Researcher: The site on this LysR family transcriptional regulator from a Theionarchaea archaeon mixes nonpolar helix side chains with glutamates and exposed loop backbone. How does a nanobody cover the greasy patch while satisfying the polar groups around it?

The target is: MKACCKIWLESYDGKFILGEGTAQLLHAIEEKGSLSEAARLREISYAHAWRKIREIEKNLGTKVVKRRRGGKSGGSSFLTGEGKALLEEYEQLKKSVEAALQV

The starting nanobody is: QVQLQESGGGLVQAGGSLRLSCAASGRSISTYHMGWFRQAPGKEREFVAAIYAGVRLRYDADSVKGRFAISRDNAKNTVYLQMNSLKPEDTAVYYCAAMEPGRGEFEPENIDYWGQGTQVTVSS

Co-folded model of the target and the binder:
């Protein structure tokens, strides 16, 4: 028998910010430079990926993903500095919890 | 509506430390994203660090990461910037900034309120 956990971040007033699924989406955006490619990698629709990002941004109060030049389409997409900081916060928490579960 | 007053600037030798304070009045800062920018002579105002309302999130510019630490005390309506391992290139006027959530990124064009600035000079 092994211990498992599910980890997510919330605002202080209890709104969802980021969990494993959304963290992996942000990692994919960083890796691919494109929201559409990241969505494809994560096996979700572009529309679904976009909704997840917008909900994070609404609850966080700042932008997490930005477009780098690129006309009207979703040319290039990248994490903002805030997006990278948020992902780092999640990954550090995950690392700490996983270490605590090793018994 | 919100007035921001910086203090704690001054002259310090390279490798030294300073702590900047930004006292807010008029309204509580608890609902604002707060941060610091700096402007050296002849350069554009640049982002230094931010701390975000309602969430456990801080974001530092790469040039100060590991050396500067932003914090806030909502009860005192004050934001701090602890600056360690100071370098001559940190010499600038430091400005406190407040932004309502939802404006976008923490960038000058989105800032709702600015302080008047405090001079930090780091000698070699």
């Amino acid at each position: 028998m092994k211990a498992c956990c599910k980890i997510w971040l919330e605002s202080y007033d209890g709104k969802f910010i980021l969990g494993e699924g959304t963290a992996q989406l942000l990692h994919a955006i960083e890796e691919k430079g494109s929201l559409s490619e990241a969505a494809r990698l994560r096996e979700i629709s572009y529309a679904h990926a976009w909704r997840k990002i917008r909900e994070i941004e609404k609850n966080l109060g700042t932008k997490v993903v930005k477009r780098r030049r690129g006309g009207k389409s979703g040319g290039s997409s990248f994490l903002t500095g805030e997006g990278k900081a948020l992902l780092e916060e999640y990954e550090q928490l995950k690392k700490s919890v996983e270490a605590a579960l090793q018994v | 509506q919100v007035q921001l007053q910086e203090s704690g600037g001054g002259l310090v030798q390279a490798g030294g430390s300073l702590r900047l304070s930004c006292a807010a009045s008029g309204r509580s800062i608890s609902t604002y994203h707060m941060g610091w920018f700096r402007q050296a002579p002849g350069k554009e105002r640049e982002f230094v660090a931010a701390i975000y309302a309602g969430v456990r999130l801080r974001y530092d510019a790469d040039s100060v990461k590991g050396r500067f630490a932003i914090s806030r005390d909502n009860a005192k309506n004050t934001v701090y910037l602890q600056m360690n391992s100071l370098k001559p290139e940190d010499t600038a006027v430091y400005y406190c900034a407040a932004m309502e959530p939802g404006r976008g990124e923490f960038e000058p064009e989105n800032i709702d309120y600015w302080g008047q600035g405090t001079q930090v000079t780091v000698s070699s």

Modeller: Its CDR2 loop covers target L60, A85 and L86 and reaches E82 and E89, while CDR3 follows the target loop from G61 to K63. All structures and outcomes here are computed predictions, judged at the interface, rather than measurements. Numbering is sequential along each chain, not by an antibody scheme.

Researcher: Each round builds on the current lead, the best design so far. What does L57G in CDR2 do?

Modeller: It is predicted to be strongly deleterious. Binder L57 rests against target L60, A85 and L86, and with glycine there is no reliable model of the complex. Removing the side chain probably leaves that nonpolar patch uncovered.

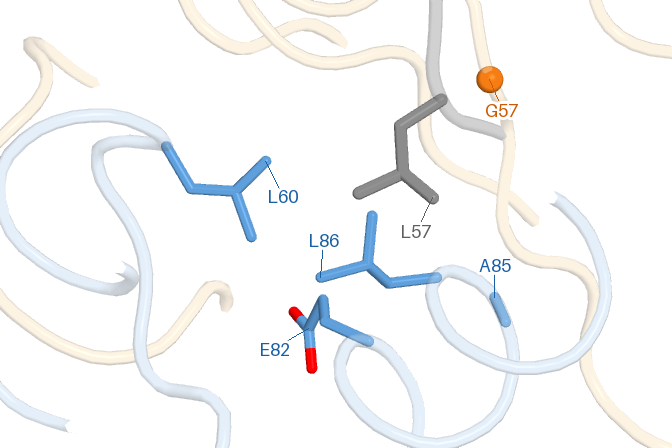
L57G laid onto the earlier design's pose, with the old side chain gray, the new residue orange, and target L60, E82, A85 and L86 blue. Only one of the repeated predictions is pictured each time, with dashes for its possible hydrogen bonds; a bond that most other predictions lack is treated as absent in the text.

Researcher: What about R56S, next door?

Modeller: Predicted binding is essentially unchanged. The arginine's salt bridge to target E89 becomes a serine hydrogen bond, suggesting that a positive charge is dispensable here. The current lead keeps R56.

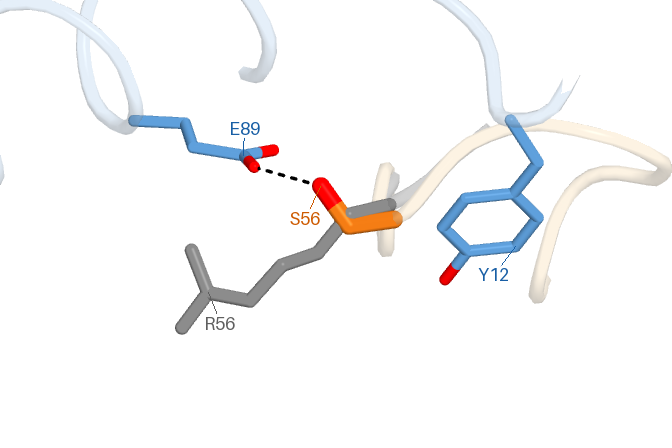
R56S beside target Y12 and E89.

Researcher: And G54Y, in the same loop?

Modeller: That is predicted to be severely damaging. The backbone hydrogen bond to target Y12 survives, and binder V55 even gains contact with target I17, so the contacts don't explain the loss.

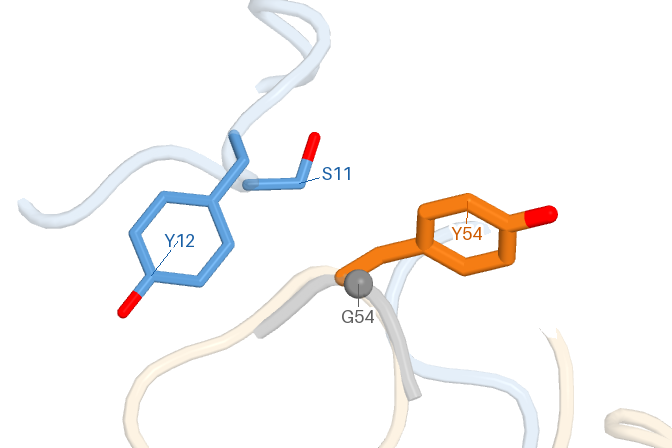
G54Y beside target S11 and Y12.

Researcher: How does Y52T, also in CDR2, fare?

Modeller: Predicted binding is greatly reduced. Binder Y52 lies against target T62 and E82 and hydrogen-bonds to E82, whereas the threonine variant cannot be placed with confidence. Threonine has a hydroxyl too, but presumably lacks the ring's reach and surface.

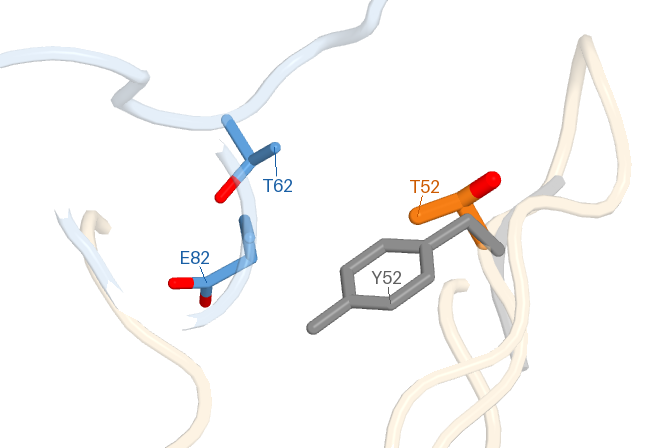
Y52T beside target T62 and E82.

Researcher: And Y52D?

Modeller: It is predicted to be strongly deleterious, again with no dependable binding geometry. Aspartate gives up the ring and would put a negative charge near target E82, which may compound the loss.

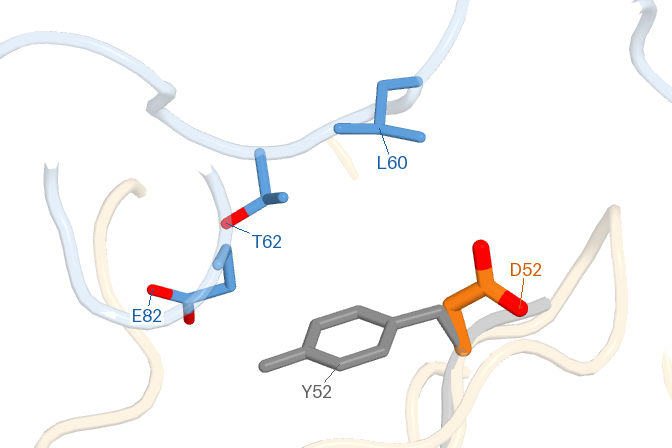
Y52D laid onto the earlier design's pose, with target L60, T62 and E82.

Researcher: What happens with Y59R, further along CDR2?

Modeller: This mutation is predicted to be beneficial and enters the current lead. Arginine keeps the tyrosine's contacts with target G81, E82 and A85 and adds a salt bridge to E82. Its long hydrocarbon stem seems to preserve the packing while its charged tip suits the acidic helix. Binder K65 also gains a salt bridge to target E88.

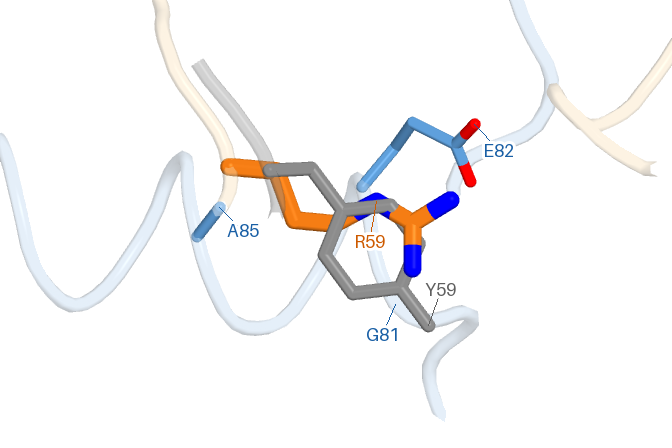
Y59R beside target G81, E82 and A85.

Researcher: With R59 in place, what does P101N in CDR3 do?

Modeller: It is predicted to be neutral. Proline sits against target G61, while asparagine only grazes L60 and G61, so that packing appears to contribute little. The proline stays.

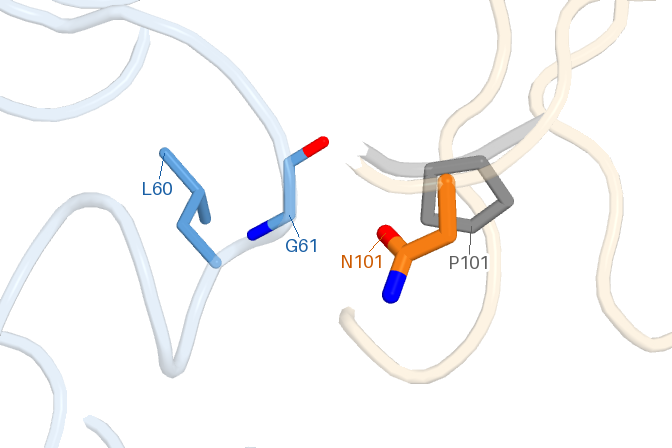
P101N beside target L60 and G61.

Researcher: What about Y52R in CDR2?

Modeller: Predicted binding is sharply reduced. The tyrosine's contacts with target T62 and E82 give way to a complex too uncertain to interpret. Although arginine could in principle pair with E82, opposite charge apparently cannot replace the ring's fit.

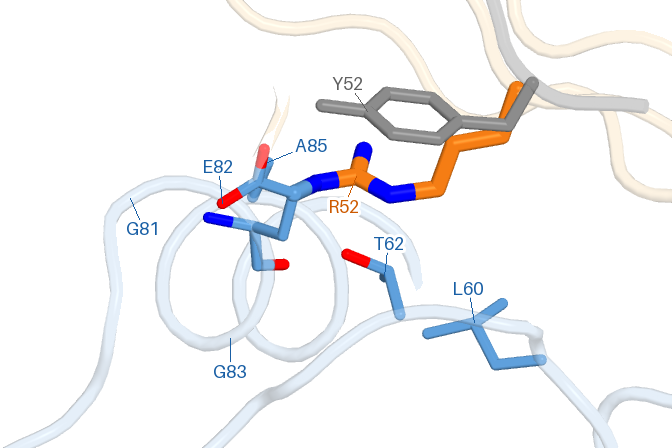
Y52R among target L60, T62, G81, E82, G83 and A85.

Researcher: How does G54N fare?

Modeller: It is predicted to be tolerated, with no net gain. Asparagine keeps the backbone bond to target Y12 and adds hydrogen bonds to target D13, at both backbone and side chain. Binder K65 loses its salt bridge to target E88, which may offset them. The current lead retains glycine.

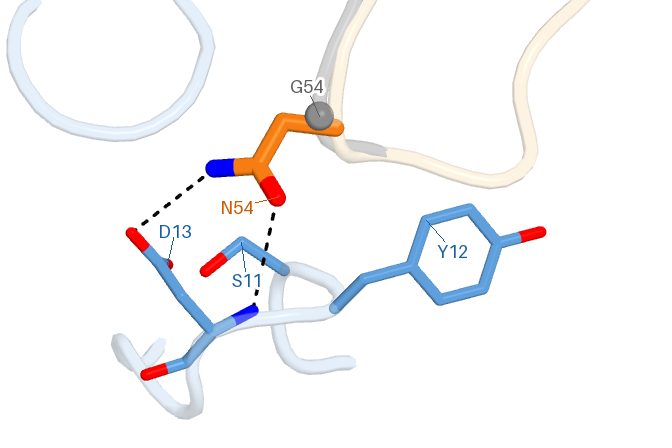
G54N beside target S11, Y12 and D13.

Researcher: And G54L?

Modeller: Predicted binding is reduced. As with tyrosine, the bond to target Y12 persists and binder V55 picks up target I17, leaving no obvious cause in the contacts. Since asparagine is accepted, this spot may disfavor bulky hydrophobic groups more than side chains as such.

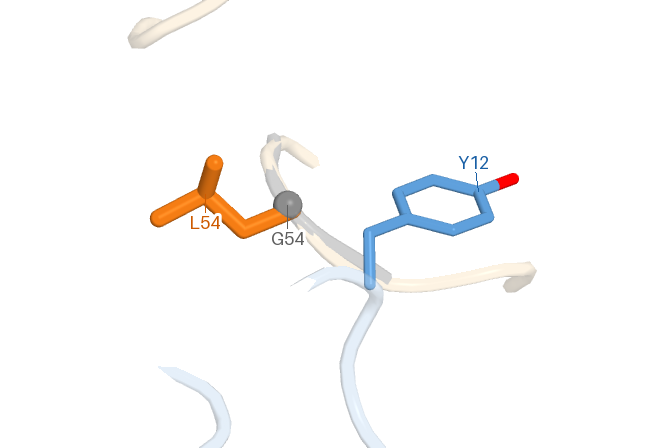
G54L beside target Y12.

Researcher: What does L57N do?

Modeller: It is predicted to be severely damaging. Leucine's fit against target L60, A85 and L86 gives way to no trustworthy arrangement. Asparagine is similar in size but polar, which suggests that this patch needs nonpolar character as well as bulk.

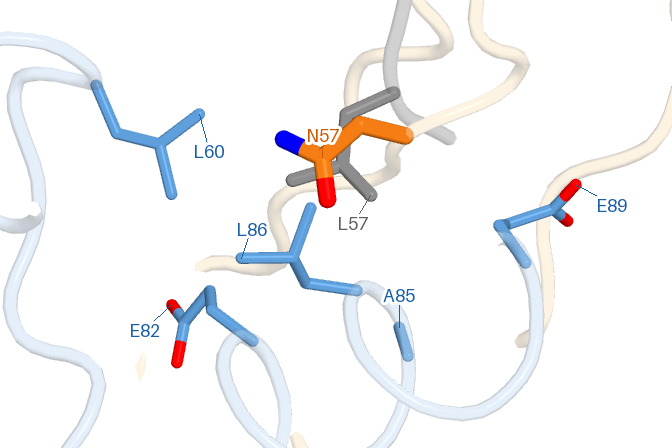
L57N among target L60, E82, A85, L86 and E89.

Researcher: And R56Q?

Modeller: That is predicted to be neutral. In the current lead, binder R56 leans on target Y12 and pairs with E89, and glutamine keeps only the Y12 contact. As with serine, the salt bridge looks optional. The mutation is not carried forward.

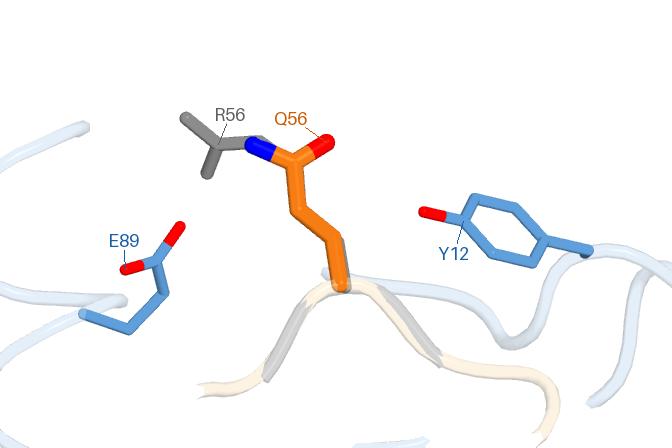
R56Q beside target Y12 and E89.

Researcher: What about R58V, also in CDR2?

Modeller: Predicted binding is about the same. Arginine and valine both merely brush target A85, so there is probably little to gain or lose.

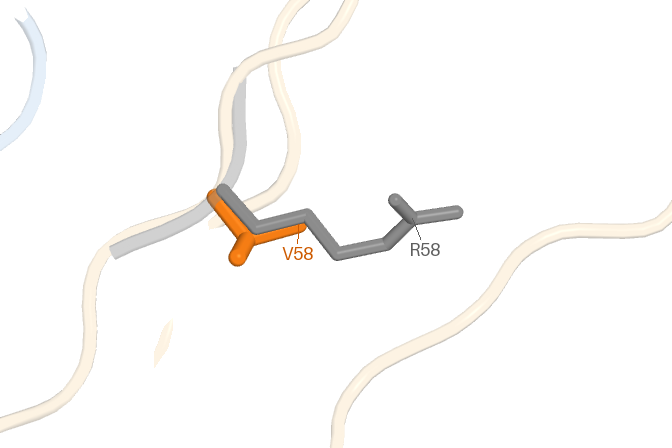
R58V, with no target residue close enough to draw.

Researcher: And R58T?

Modeller: It is predicted to be neutral too. Threonine has the same glancing contact with target A85. Despite lying between binder L57 and R59, this position seems largely uninvolved, and R58 stays.

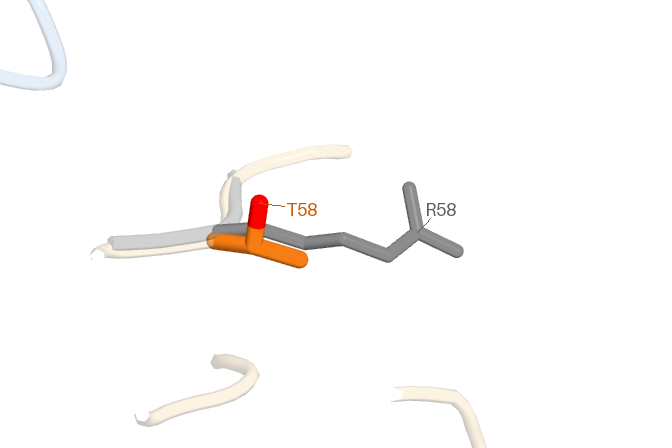
R58T, with no target residue near enough to show.

Researcher: How does G104Q in CDR3 fare?

Modeller: It is predicted to be advantageous and joins Y59R in the current lead. The residue keeps its backbone hydrogen bond to target T62 and adds a backbone-to-backbone bond with K63. Binder G102 gains a similar bond with target T62, and binder V55 meets target I17, although binder R103 comes near the like-charged target R54. Because the new bonds use the main chain, glutamine may act by favoring a loop shape that matches the target's.

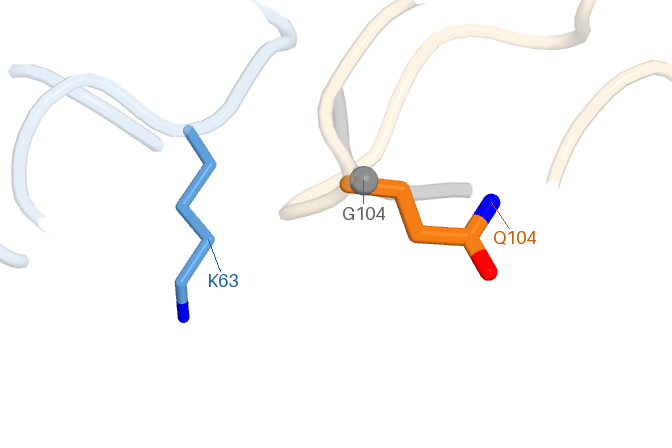
G104Q beside target K63.

Researcher: On that design, what does Y52V do?

Modeller: It is predicted to be deleterious. Valine touches target L60 but gives up the tyrosine's contacts with T62 and E82, and binder F106 loses its backbone hydrogen bond to target E82. Binder E105 no longer sits close to that like charge, but any relief seems too small to compensate.

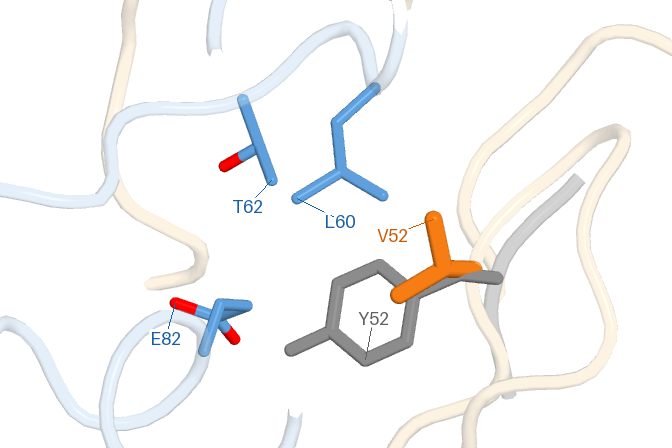
Y52V beside target L60, T62 and E82.

Researcher: And G54P?

Modeller: Predicted binding is reduced. Proline keeps the backbone bond to target Y12 and adds contact with L60, but salt bridges from binder R56 to target E89 and binder R103 to target E57 disappear. Its rigid ring may shift how the loops sit.

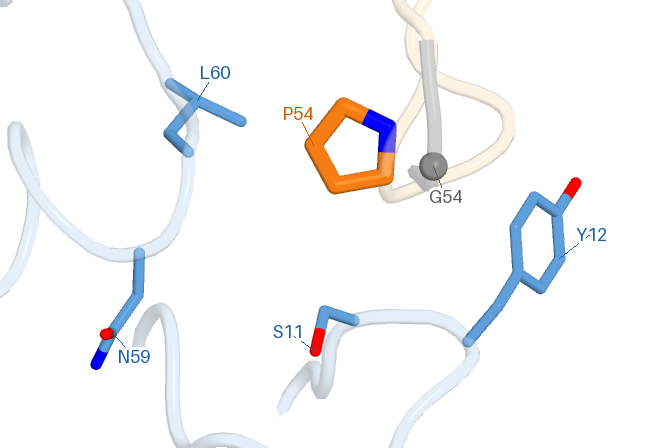
G54P among target S11, Y12, N59 and L60.

Researcher: Which design comes out best overall?

Modeller: The one carrying Y59R+G104Q. Its predicted binding is greatly improved over the start, and its interface is modelled with confidence.

Its sequence is: QVQLQESGGGLVQAGGSLRLSCAASGRSISTYHMGWFRQAPGKEREFVAAIYAGVRLRRDADSVKGRFAISRDNAKNTVYLQMNSLKPEDTAVYYCAAMEPGRQEFEPENIDYWGQGTQVTVSS

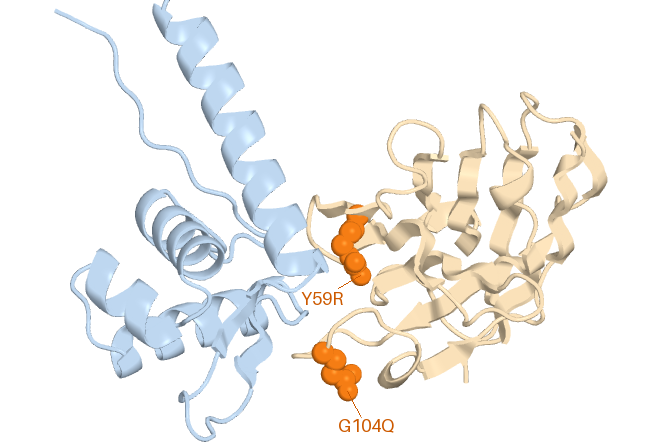
The whole final complex, with the target pale blue, the binder pale orange, and the side chains of Y59R+G104Q as orange spheres.

Researcher: So what does this target want from a binder?

Modeller: The predictions favor a nonpolar leucine at binder position 57, over target L60, A85 and L86, and a tyrosine at binder 52, offering its ring to target T62 and E82 and a hydrogen bond to the latter. At binder 59 they favor arginine, which both packs against the helix and pairs with target E82. In CDR3 they favor backbone pairing with target G61 to K63, which is more extensive with glutamine at binder 104.

Binder positions 56, 58 and 101 accept the substitutions tried, without gain, and 54 suits glycine or asparagine. The predictions argue against tyrosine, leucine or proline at binder 54, against removing the side chain at 57 or making it polar, and against trading the ring at 52 for a small or charged group, even one whose charge complements the target's.